# Reading an Antibody Interface on a Sulfur Carrier Protein, One Mutation at a Time

The target is the sulfur carrier subunit of molybdopterin synthase from Gammaproteobacteria, a small protein whose C-terminal tail carries sulfur for building the molybdenum cofactor. The binder is an antibody Fv, made of one heavy-chain and one light-chain variable domain.

Target sequence: MITVLFFAKYRELLGTEQLQLEAESFSSVRDIAQHLSQQGSEWHSIFEQANTMVAVNQKMAKLDSPIQDGDELAFFPPVTGG

Starting design: VH: EVQLEQSGAELMKPGASVKISCKATGYKFTDLDMEWIKQRPGHSLEWIGEILDSDRSTYYNEKVKGKVTFTADASSNTAYMQLSSLTSEDSAVYYCARAHDNNVYWGQGTTLTVSS VL: DIELTQSPATLSVTPGDSVSLSCRASQSVHFFLHWYQQKSHESPRLLIKYIDMLDSGIPSRFSGSGSGTDFTLSINSVETEDFGVYFCQQSFGRSYTFGGGTKLDIK

Computed backbone of the complex, before any changes:
Amino acid sequence: MITVLFFAKYRELLGTEQLQLEAESFSSVRDIAQHLSQQGSEWHSIFEQANTMVAVNQKMAKLDSPIQDGDELAFFPPVTGG
Amino acid sequence: EVQLEQSGAELMKPGASVKISCKATGYKFTDLDMEWIKQRPGHSLEWIGEILDSDRSTYYNEKVKGKVTFTADASSNTAYMQLSSLTSEDSAVYYCARAHDNNVYWGQGTTLTVSS
Amino acid sequence: DIELTQSPATLSVTPGDSVSLSCRASQSVHFFLHWYQQKSHESPRLLIKYIDMLDSGIPSRFSGSGSGTDFTLSINSVETEDFGVYFCQQSFGRSYTFGGGTKLDIK
């Protein structure tokens, strides 16, 4: 299982602070972002925003970063919230 | 390079309204997302809120609800903050700020003085 | 709102001294803790983001550490251009907040 966390305005906009995904369906952060963007218009808008940040296991990551079973992803806005 | 240019200092009377502008130059943005911050003399910084032009939403710190309104004009690449029903407690330097390409840009600040 | 408490309020040092500035949060802010420098009559300048990541162009004498609720900004061998006020800021909550600041004075 992969845990995905949402912070700040993303937590408020989506009405959720976390979800669980099956690890075998995803190999990278990008795969997860693409999957989540299909969940609805609010979800799509978050991943279309420039400067959406991602971390894997509390370390800054990139869209092409690999994903393993048990990983924890966090999506959050830039430092200023924008 | 990205720059945020704010409108000039304002001297206002209590009860009036004022509109502060923040123009982005040096880059043409597809959206005009912007943060607004207040700093009273000798005090810390206070986040007022943000406009997320990309999804047509605004978010205000609960402490300023009803006092502040954010707008944006994409054609002029300018964000605005309007303060209404001014009191002496609104006297401060106001900043606009935004992130772009892993950098954070701040305007030069706009000094607002509210005096009877 | 998440309250950030900075200490000390003022710190007087001689160039070459090493110093540590404290920021304590009223609840966990995870890793969403940032540091700014503000010199007199200037806009704030981002120094460190996400606890310990130096912003572009920031000298390596600055470093950040901490976790959860207790955070530290360290300056190794203070230089004369370092004096000013330092603020911590959290971006974990619905409303972002800043600490009260620590003024770094040159003795």

The target site combines three kinds of surface. Its strands offer hydrophobic residues, among them L5, F7, A55 and F76, with the acidic E72 close by. A helix adds the charged residues K9, R11 and E12. The tail, from P77 to G82, is a loop with plenty of exposed backbone.

Binder residues are always labelled heavy-chain or light-chain, and are counted sequentially along each chain. Each mutant is compared with the best design so far, called the baseline, and replaces it only if its predicted affinity is higher. The structures and binding effects described here are all calculated, not measured, and only experiments could confirm them. The starting design has no reliable modelled pose.

## 1. Heavy-chain 52 and 102, light-chain 32

Problem: A mutant carries three mutations: L to Y at heavy-chain position 52 (CDR-H2), N to L at heavy-chain position 102 (CDR-H3), and F to Y at light-chain position 32 (CDR-L1). Do two new tyrosines and a new leucine help?

Solution: Predicted affinity is lower, so the baseline stays. Neither design has a dependable pose, so there are no contacts to explain the drop. Nor can it be pinned on any one of the three mutations.

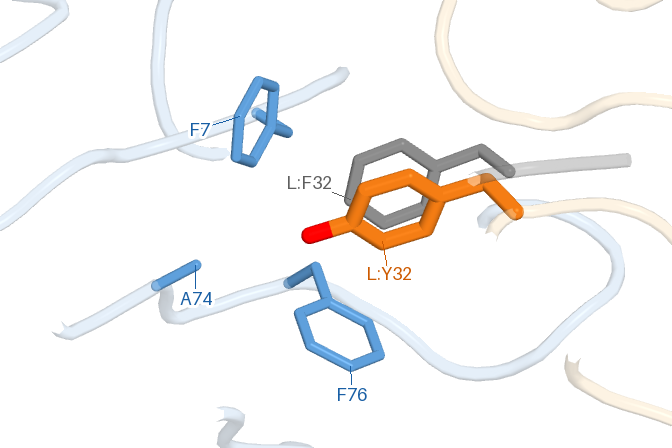
Light-chain F to Y at position 32, old side chain gray and new one orange, with target residues F7, A74 and F76 in blue. Throughout, dashed lines are the polar contacts of just the one model drawn; only those that persist from model to model count as bonds in the text.

## 2. Light-chain 32, 93 and 96

Problem: F to Y at light-chain position 32 returns, now with G to S at position 93 and Y to K at position 96, both in CDR-L3. What happens when an aromatic ring at 96 becomes a positive charge?

Solution: This mutant also has lower predicted affinity, and the baseline is kept. The pose is again too uncertain to read contacts from. F to Y at position 32 has now appeared in two weaker mutants, but always in company, so its own effect remains unknown.

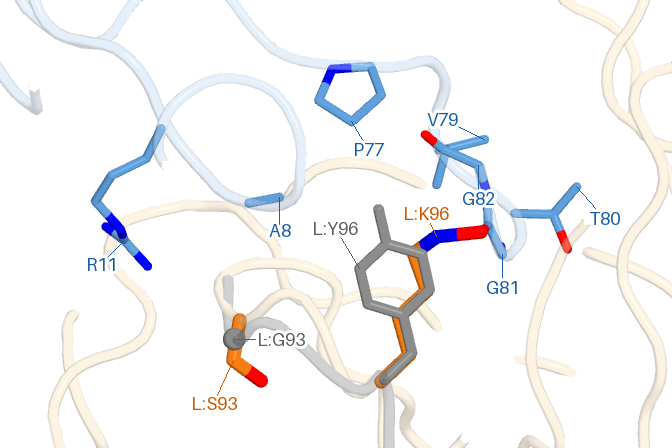
Light-chain Y to K at position 96 and G to S at position 93, near target residues A8, R11, P77, V79, T80, G81 and G82.

## 3. Heavy-chain 52

Problem: L to M at heavy-chain position 52, in CDR-H2, swaps one hydrophobic side chain for another of similar size. Does the difference matter?

Solution: Predicted affinity is about the same, and the baseline keeps its L. In the mutant, M52 rests against K9 of the target; the baseline has no trustworthy pose for comparison. The likeness of the two side chains may be why little changes.

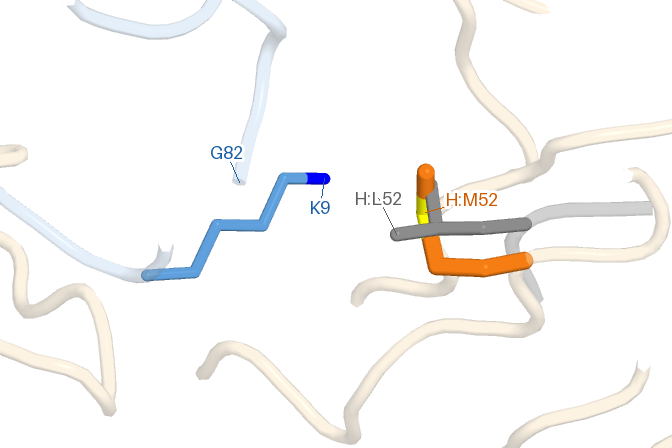
Heavy-chain L to M at position 52, with target residues K9 and G82.

## 4. Light-chain 92

Problem: F to A at light-chain position 92, in CDR-L3, removes a whole aromatic ring. Is that a loss or a relief?

Solution: Predicted affinity is higher, and this mutant becomes the baseline. A92 now shares a backbone-to-backbone hydrogen bond with A8 of the target. The smaller side chain may ease crowding, though without a clear earlier pose that is only a possibility.

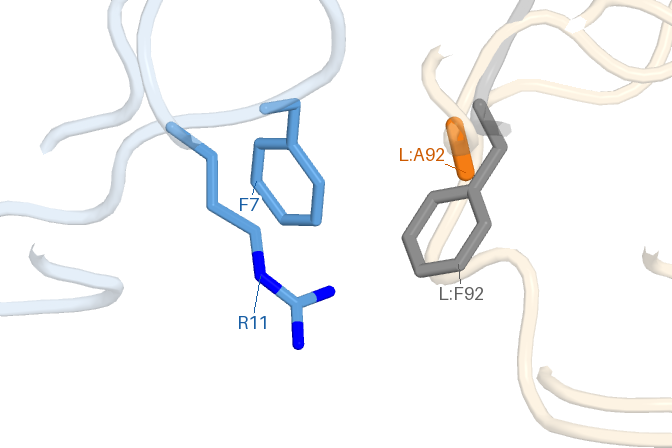
Light-chain F to A at position 92, with target residues F7 and R11.

## 5. Light-chain 30

Problem: H to Y at light-chain position 30, in CDR-L1, exchanges one ring for a larger one that also carries a polar group. How does the mutant compare?

Solution: The mutation gives higher predicted affinity and is carried forward. H30 already lies against L5, F7 and Q58 of the target and hydrogen-bonds to E72. Y30 keeps all of this and extends its packing to E72 and A74, while neighboring light-chain F31 reaches M60. Tyrosine probably suits this spot because it offers both a broad ring for the hydrophobic strands and a polar group for E72.

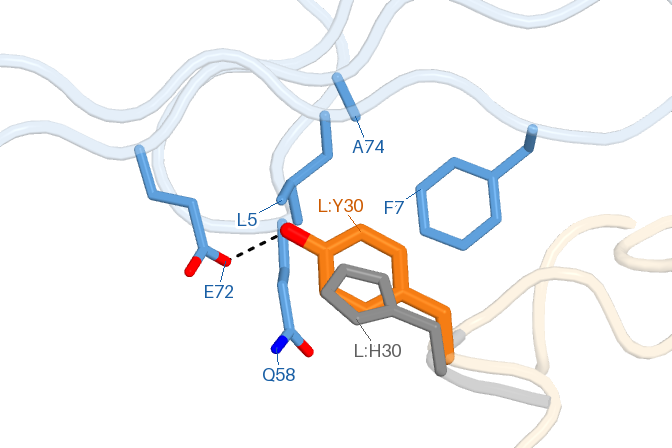
Light-chain H to Y at position 30, with target residues L5, F7, Q58, E72 and A74.

## 6. Light-chain 93

Problem: G to Q at light-chain position 93, in CDR-L3, adds a long polar side chain where there was none. Does it find a use?

Solution: Predicted affinity is higher again, and Q93 joins the baseline. Yet the direct gain looks small: G93 only grazes A8 of the target, and Q93 grazes A8 and R11. Elsewhere, heavy-chain L52 settles against K9, while light-chain Y30 loses A74 and light-chain Y96 loses T80. These mixed changes do not clearly account for the improvement.

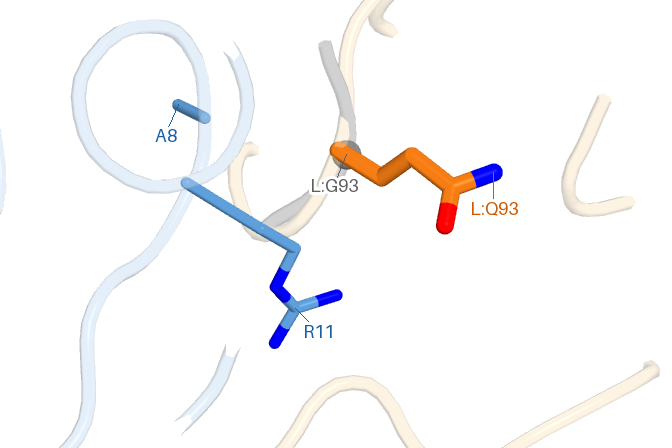
Light-chain G to Q at position 93, with target residues A8 and R11.

## 7. Light-chain 53

Problem: M to L at light-chain position 53, in CDR-L2, keeps the side chain hydrophobic but changes its shape. Will the model notice?

Solution: Hardly: predicted affinity is about the same, and the baseline retains M. M53 sits against M60 of the target, whereas L53 only brushes it. This contact probably lies at the margin of the interface and contributes little.

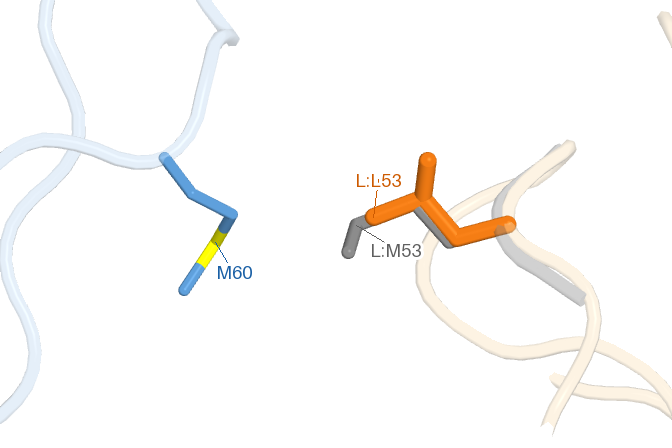
Light-chain M to L at position 53, with target residue M60.

## 8. Light-chain 49

Problem: K to N at light-chain position 49, a framework residue, replaces a long charged side chain with a short neutral one. Can the framework absorb that?

Solution: Predicted affinity is lower, and K49 stays. In the baseline, K49 makes light contact with V79 in the target's tail; N49 has no lasting contact with the target. The shorter side chain probably cannot reach as far.

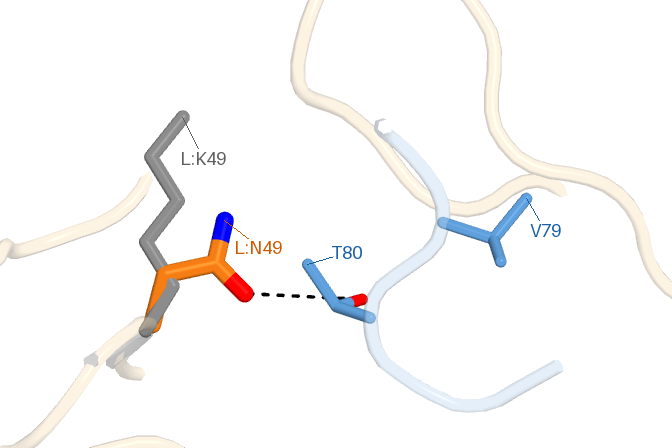
Light-chain K to N at position 49, with target residues V79 and T80.

## 9. Light-chain 30, 89 and 92

Problem: Three light-chain mutations arrive together: Y to N at position 30 (CDR-L1), Q to T at position 89 and A to I at position 92 (both CDR-L3). What does the combination do?

Solution: It makes predicted affinity much lower, and the baseline is unchanged. Y30 had covered L5, F7, Q58 and E72 of the target and hydrogen-bonded to E72; N30 merely skims F7 and Q58. T89 loses the contact Q89 made with G82. I92 gains F7 and keeps the backbone bond with A8. Heavy-chain A99 picks up P78, but heavy-chain L52 lets go of K9 and light-chain Y96 of A8. Losing the ring at position 30 may well contribute, though the three effects cannot be separated.

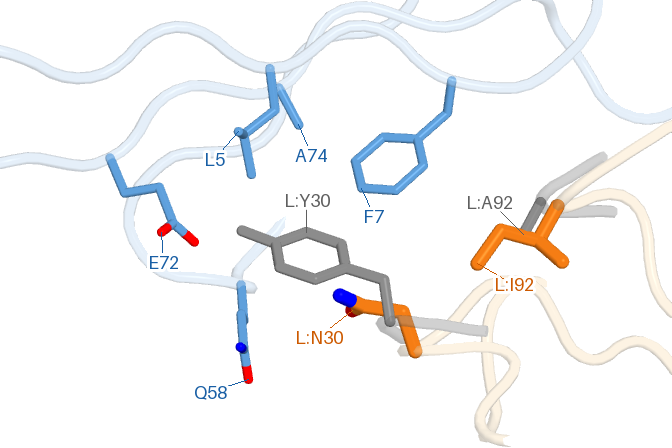
Light-chain Y to N at position 30 and A to I at position 92, with target residues L5, F7, Q58, E72 and A74.

## 10. Heavy-chain 99

Problem: A to H at heavy-chain position 99, in CDR-H3, puts a bulky ring where a methyl group was. Is there room?

Solution: Predicted affinity is much lower, so A99 remains in the baseline. A99 lies against T80 of the target; H99 contacts P78 instead, and light-chain Y96 takes up T80. The total number of neighbors hardly explains so large a drop. Histidine's bulk may simply fit poorly beside the tail.

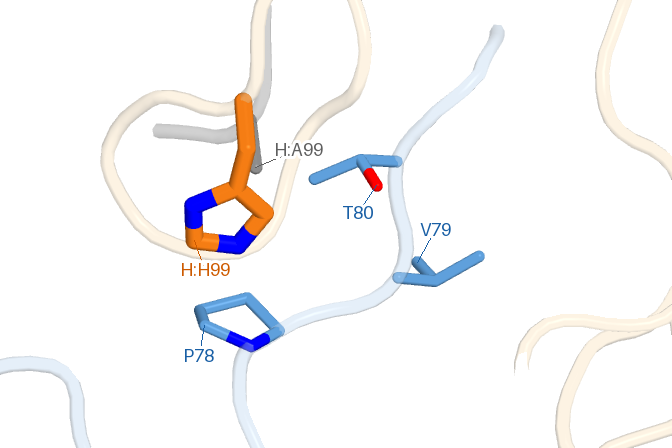
Heavy-chain A to H at position 99, with target residues P78, V79 and T80.

## 11. Heavy-chain 99, light-chain 32 and 94

Problem: This mutant combines A to N at heavy-chain position 99 (CDR-H3), F to L at light-chain position 32 (CDR-L1) and R to L at light-chain position 94 (CDR-L3). The last one gives up a positive charge near a charged helix. What is the net effect?

Solution: Predicted affinity is higher, and all three mutations enter the baseline. N99 trades contact with T80 for a hydrogen bond to the backbone of V79 in the target. L32 still covers F7 and F76, as F32 did. R94 had packed against K9 and formed a salt bridge with E12; L94 gives up the salt bridge but lies along A8, K9 and E12. Heavy-chain Y59 also gains K9, and light-chain Y30 regains A74. The new hydrogen bond may help, but no single mutation can claim the credit.

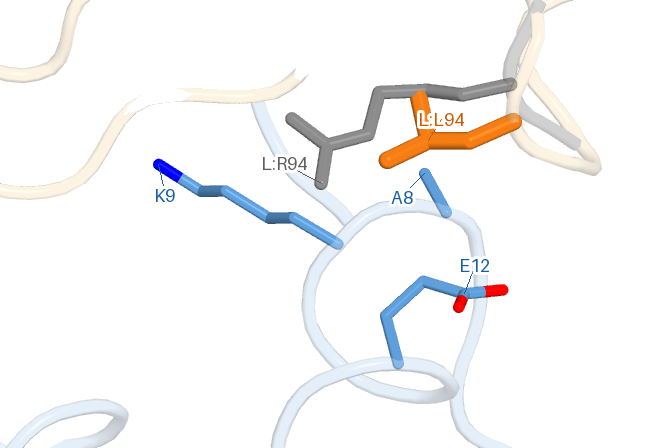
Light-chain R to L at position 94, with target residues A8, K9 and E12.

## 12. Light-chain 53

Problem: M to E at light-chain position 53, in CDR-L2, swaps a hydrophobic side chain for a negative charge. Does this position object?

Solution: It appears not to: predicted affinity is about the same, and the baseline keeps M. M53 now only skirts M60 of the target, and E53 has no stable contact at all. With so little contact to lose, a neutral result is unsurprising.

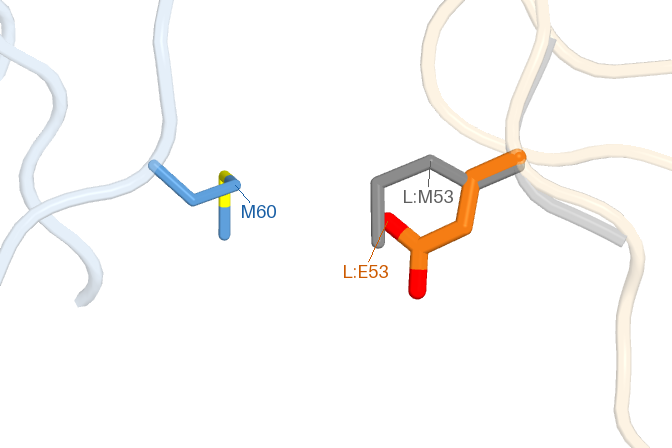
Light-chain M to E at position 53, with target residue M60.

## 13. Heavy-chain 32

Problem: L to N at heavy-chain position 32, in CDR-H1, introduces a polar side chain. Can it find a partner?

Solution: Predicted affinity is essentially unchanged, and L32 is kept. L32 has no lasting contact, while N32 hydrogen-bonds to N51 of the target. The backbone of heavy-chain D31 also bonds to N51, and heavy-chain D33 forms a salt bridge with K9. Against that, heavy-chain D55 loses its hydrogen bond to Q49. The gains and the loss may roughly cancel.

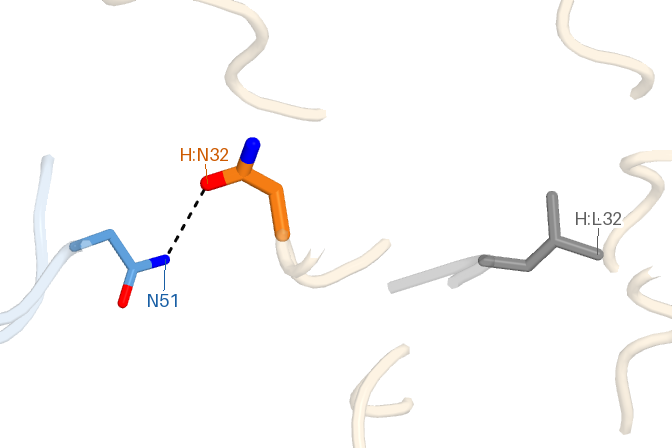
Heavy-chain L to N at position 32, with the old binder laid onto the new pose and target residue N51 shown.

## 14. Light-chain 31

Problem: F to E at light-chain position 31, in CDR-L1, replaces an aromatic ring with a negative charge. How does the site respond?

Solution: Predicted affinity is much lower, and F31 stays. F31 packs against A55, Q58 and F76 of the target; E31 keeps only Q58. Light-chain Y36 gains a hydrogen bond to the backbone of G81 and light-chain Y50 reaches M53 of the target, but heavy-chain D55 loses Q49. A charge is probably a poor match for the hydrophobic A55 and F76.

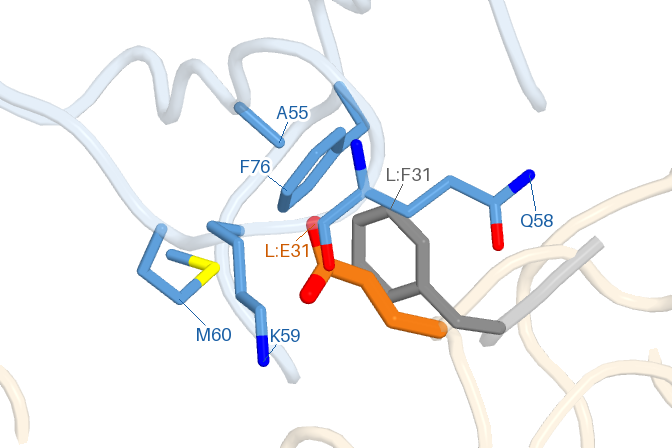
Light-chain F to E at position 31, with target residues A55, Q58, K59, M60 and F76.

## 15. Light-chain 30, 92 and 94

Problem: Three light-chain mutations come together: Y to L at position 30 (CDR-L1), and A to L at position 92 and L to K at position 94 (both CDR-L3). Can leucine replace tyrosine, and lysine replace leucine?

Solution: As a set they leave predicted affinity much lower, and the baseline stands. Y30 touches L5, F7, Q58, E72 and A74 of the target and hydrogen-bonds to E72; L30 retains only F7. L92 still meets F7 but loses the backbone bond with A8. K94 has only faint contact with K9 and E12. Light-chain Y50 gains V79, while heavy-chain D55 loses Q49 and heavy-chain Y59 loses K9. Placing K94 near K9 may add charge repulsion, but the separate contributions are unknown.

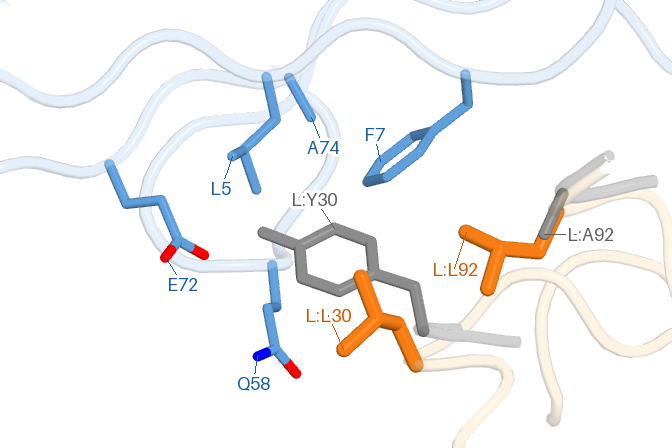
Light-chain Y to L at position 30 and A to L at position 92, with target residues L5, F7, Q58, E72 and A74.

## The final design

The best design is the mutant from trial 11. It carries Y30, L32, A92, Q93 and L94 in the light chain and N99 in the heavy chain. Its predicted affinity is much higher than that of the starting design, and its modelled pose is now confident.

Final design: VH: EVQLEQSGAELMKPGASVKISCKATGYKFTDLDMEWIKQRPGHSLEWIGEILDSDRSTYYNEKVKGKVTFTADASSNTAYMQLSSLTSEDSAVYYCARNHDNNVYWGQGTTLTVSS VL: DIELTQSPATLSVTPGDSVSLSCRASQSVYFLLHWYQQKSHESPRLLIKYIDMLDSGIPSRFSGSGSGTDFTLSINSVETEDFGVYFCQQSAQLSYTFGGGTKLDIK

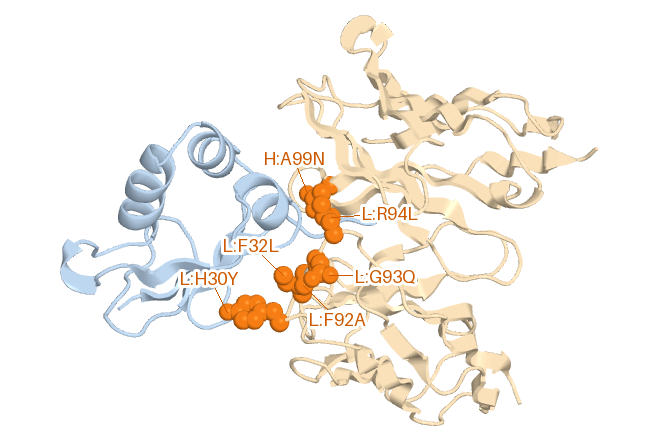
The whole final complex, with the target in pale blue, the binder in pale orange and the side chains that differ from the start as orange spheres.

## What this target wants from a binder

The predictions favor a light-chain CDR-L1 that covers the hydrophobic strands. Position 30 wants a tyrosine, which spans L5, F7 and A74 while bonding to E72. Histidine does less well there, and asparagine and leucine appear only in much weaker combinations. Position 31 wants an aromatic ring against A55 and F76, and a negative charge should be avoided. Leucine at position 32 is compatible with F7 and F76, though its own benefit is untested.

In CDR-L3, alanine is favored over phenylalanine at position 92. Larger aliphatic residues there appear only in poor combinations, so their own effect is unclear. Glutamine is favored over glycine at position 93, for reasons the contacts do not settle. Leucine at position 94 works beside K9 and E12, but its share of the gain is unknown.

The target's tail favors modest side chains that can reach it: lysine rather than asparagine at light-chain position 49, and no histidine at heavy-chain position 99. Asparagine at 99 bonds to the backbone of V79, but its benefit was never isolated. Light-chain position 53 looks tolerant and offers little to gain. Heavy-chain L52, D55 and Y59 complete the modelled interface around K9, E12 and Q49.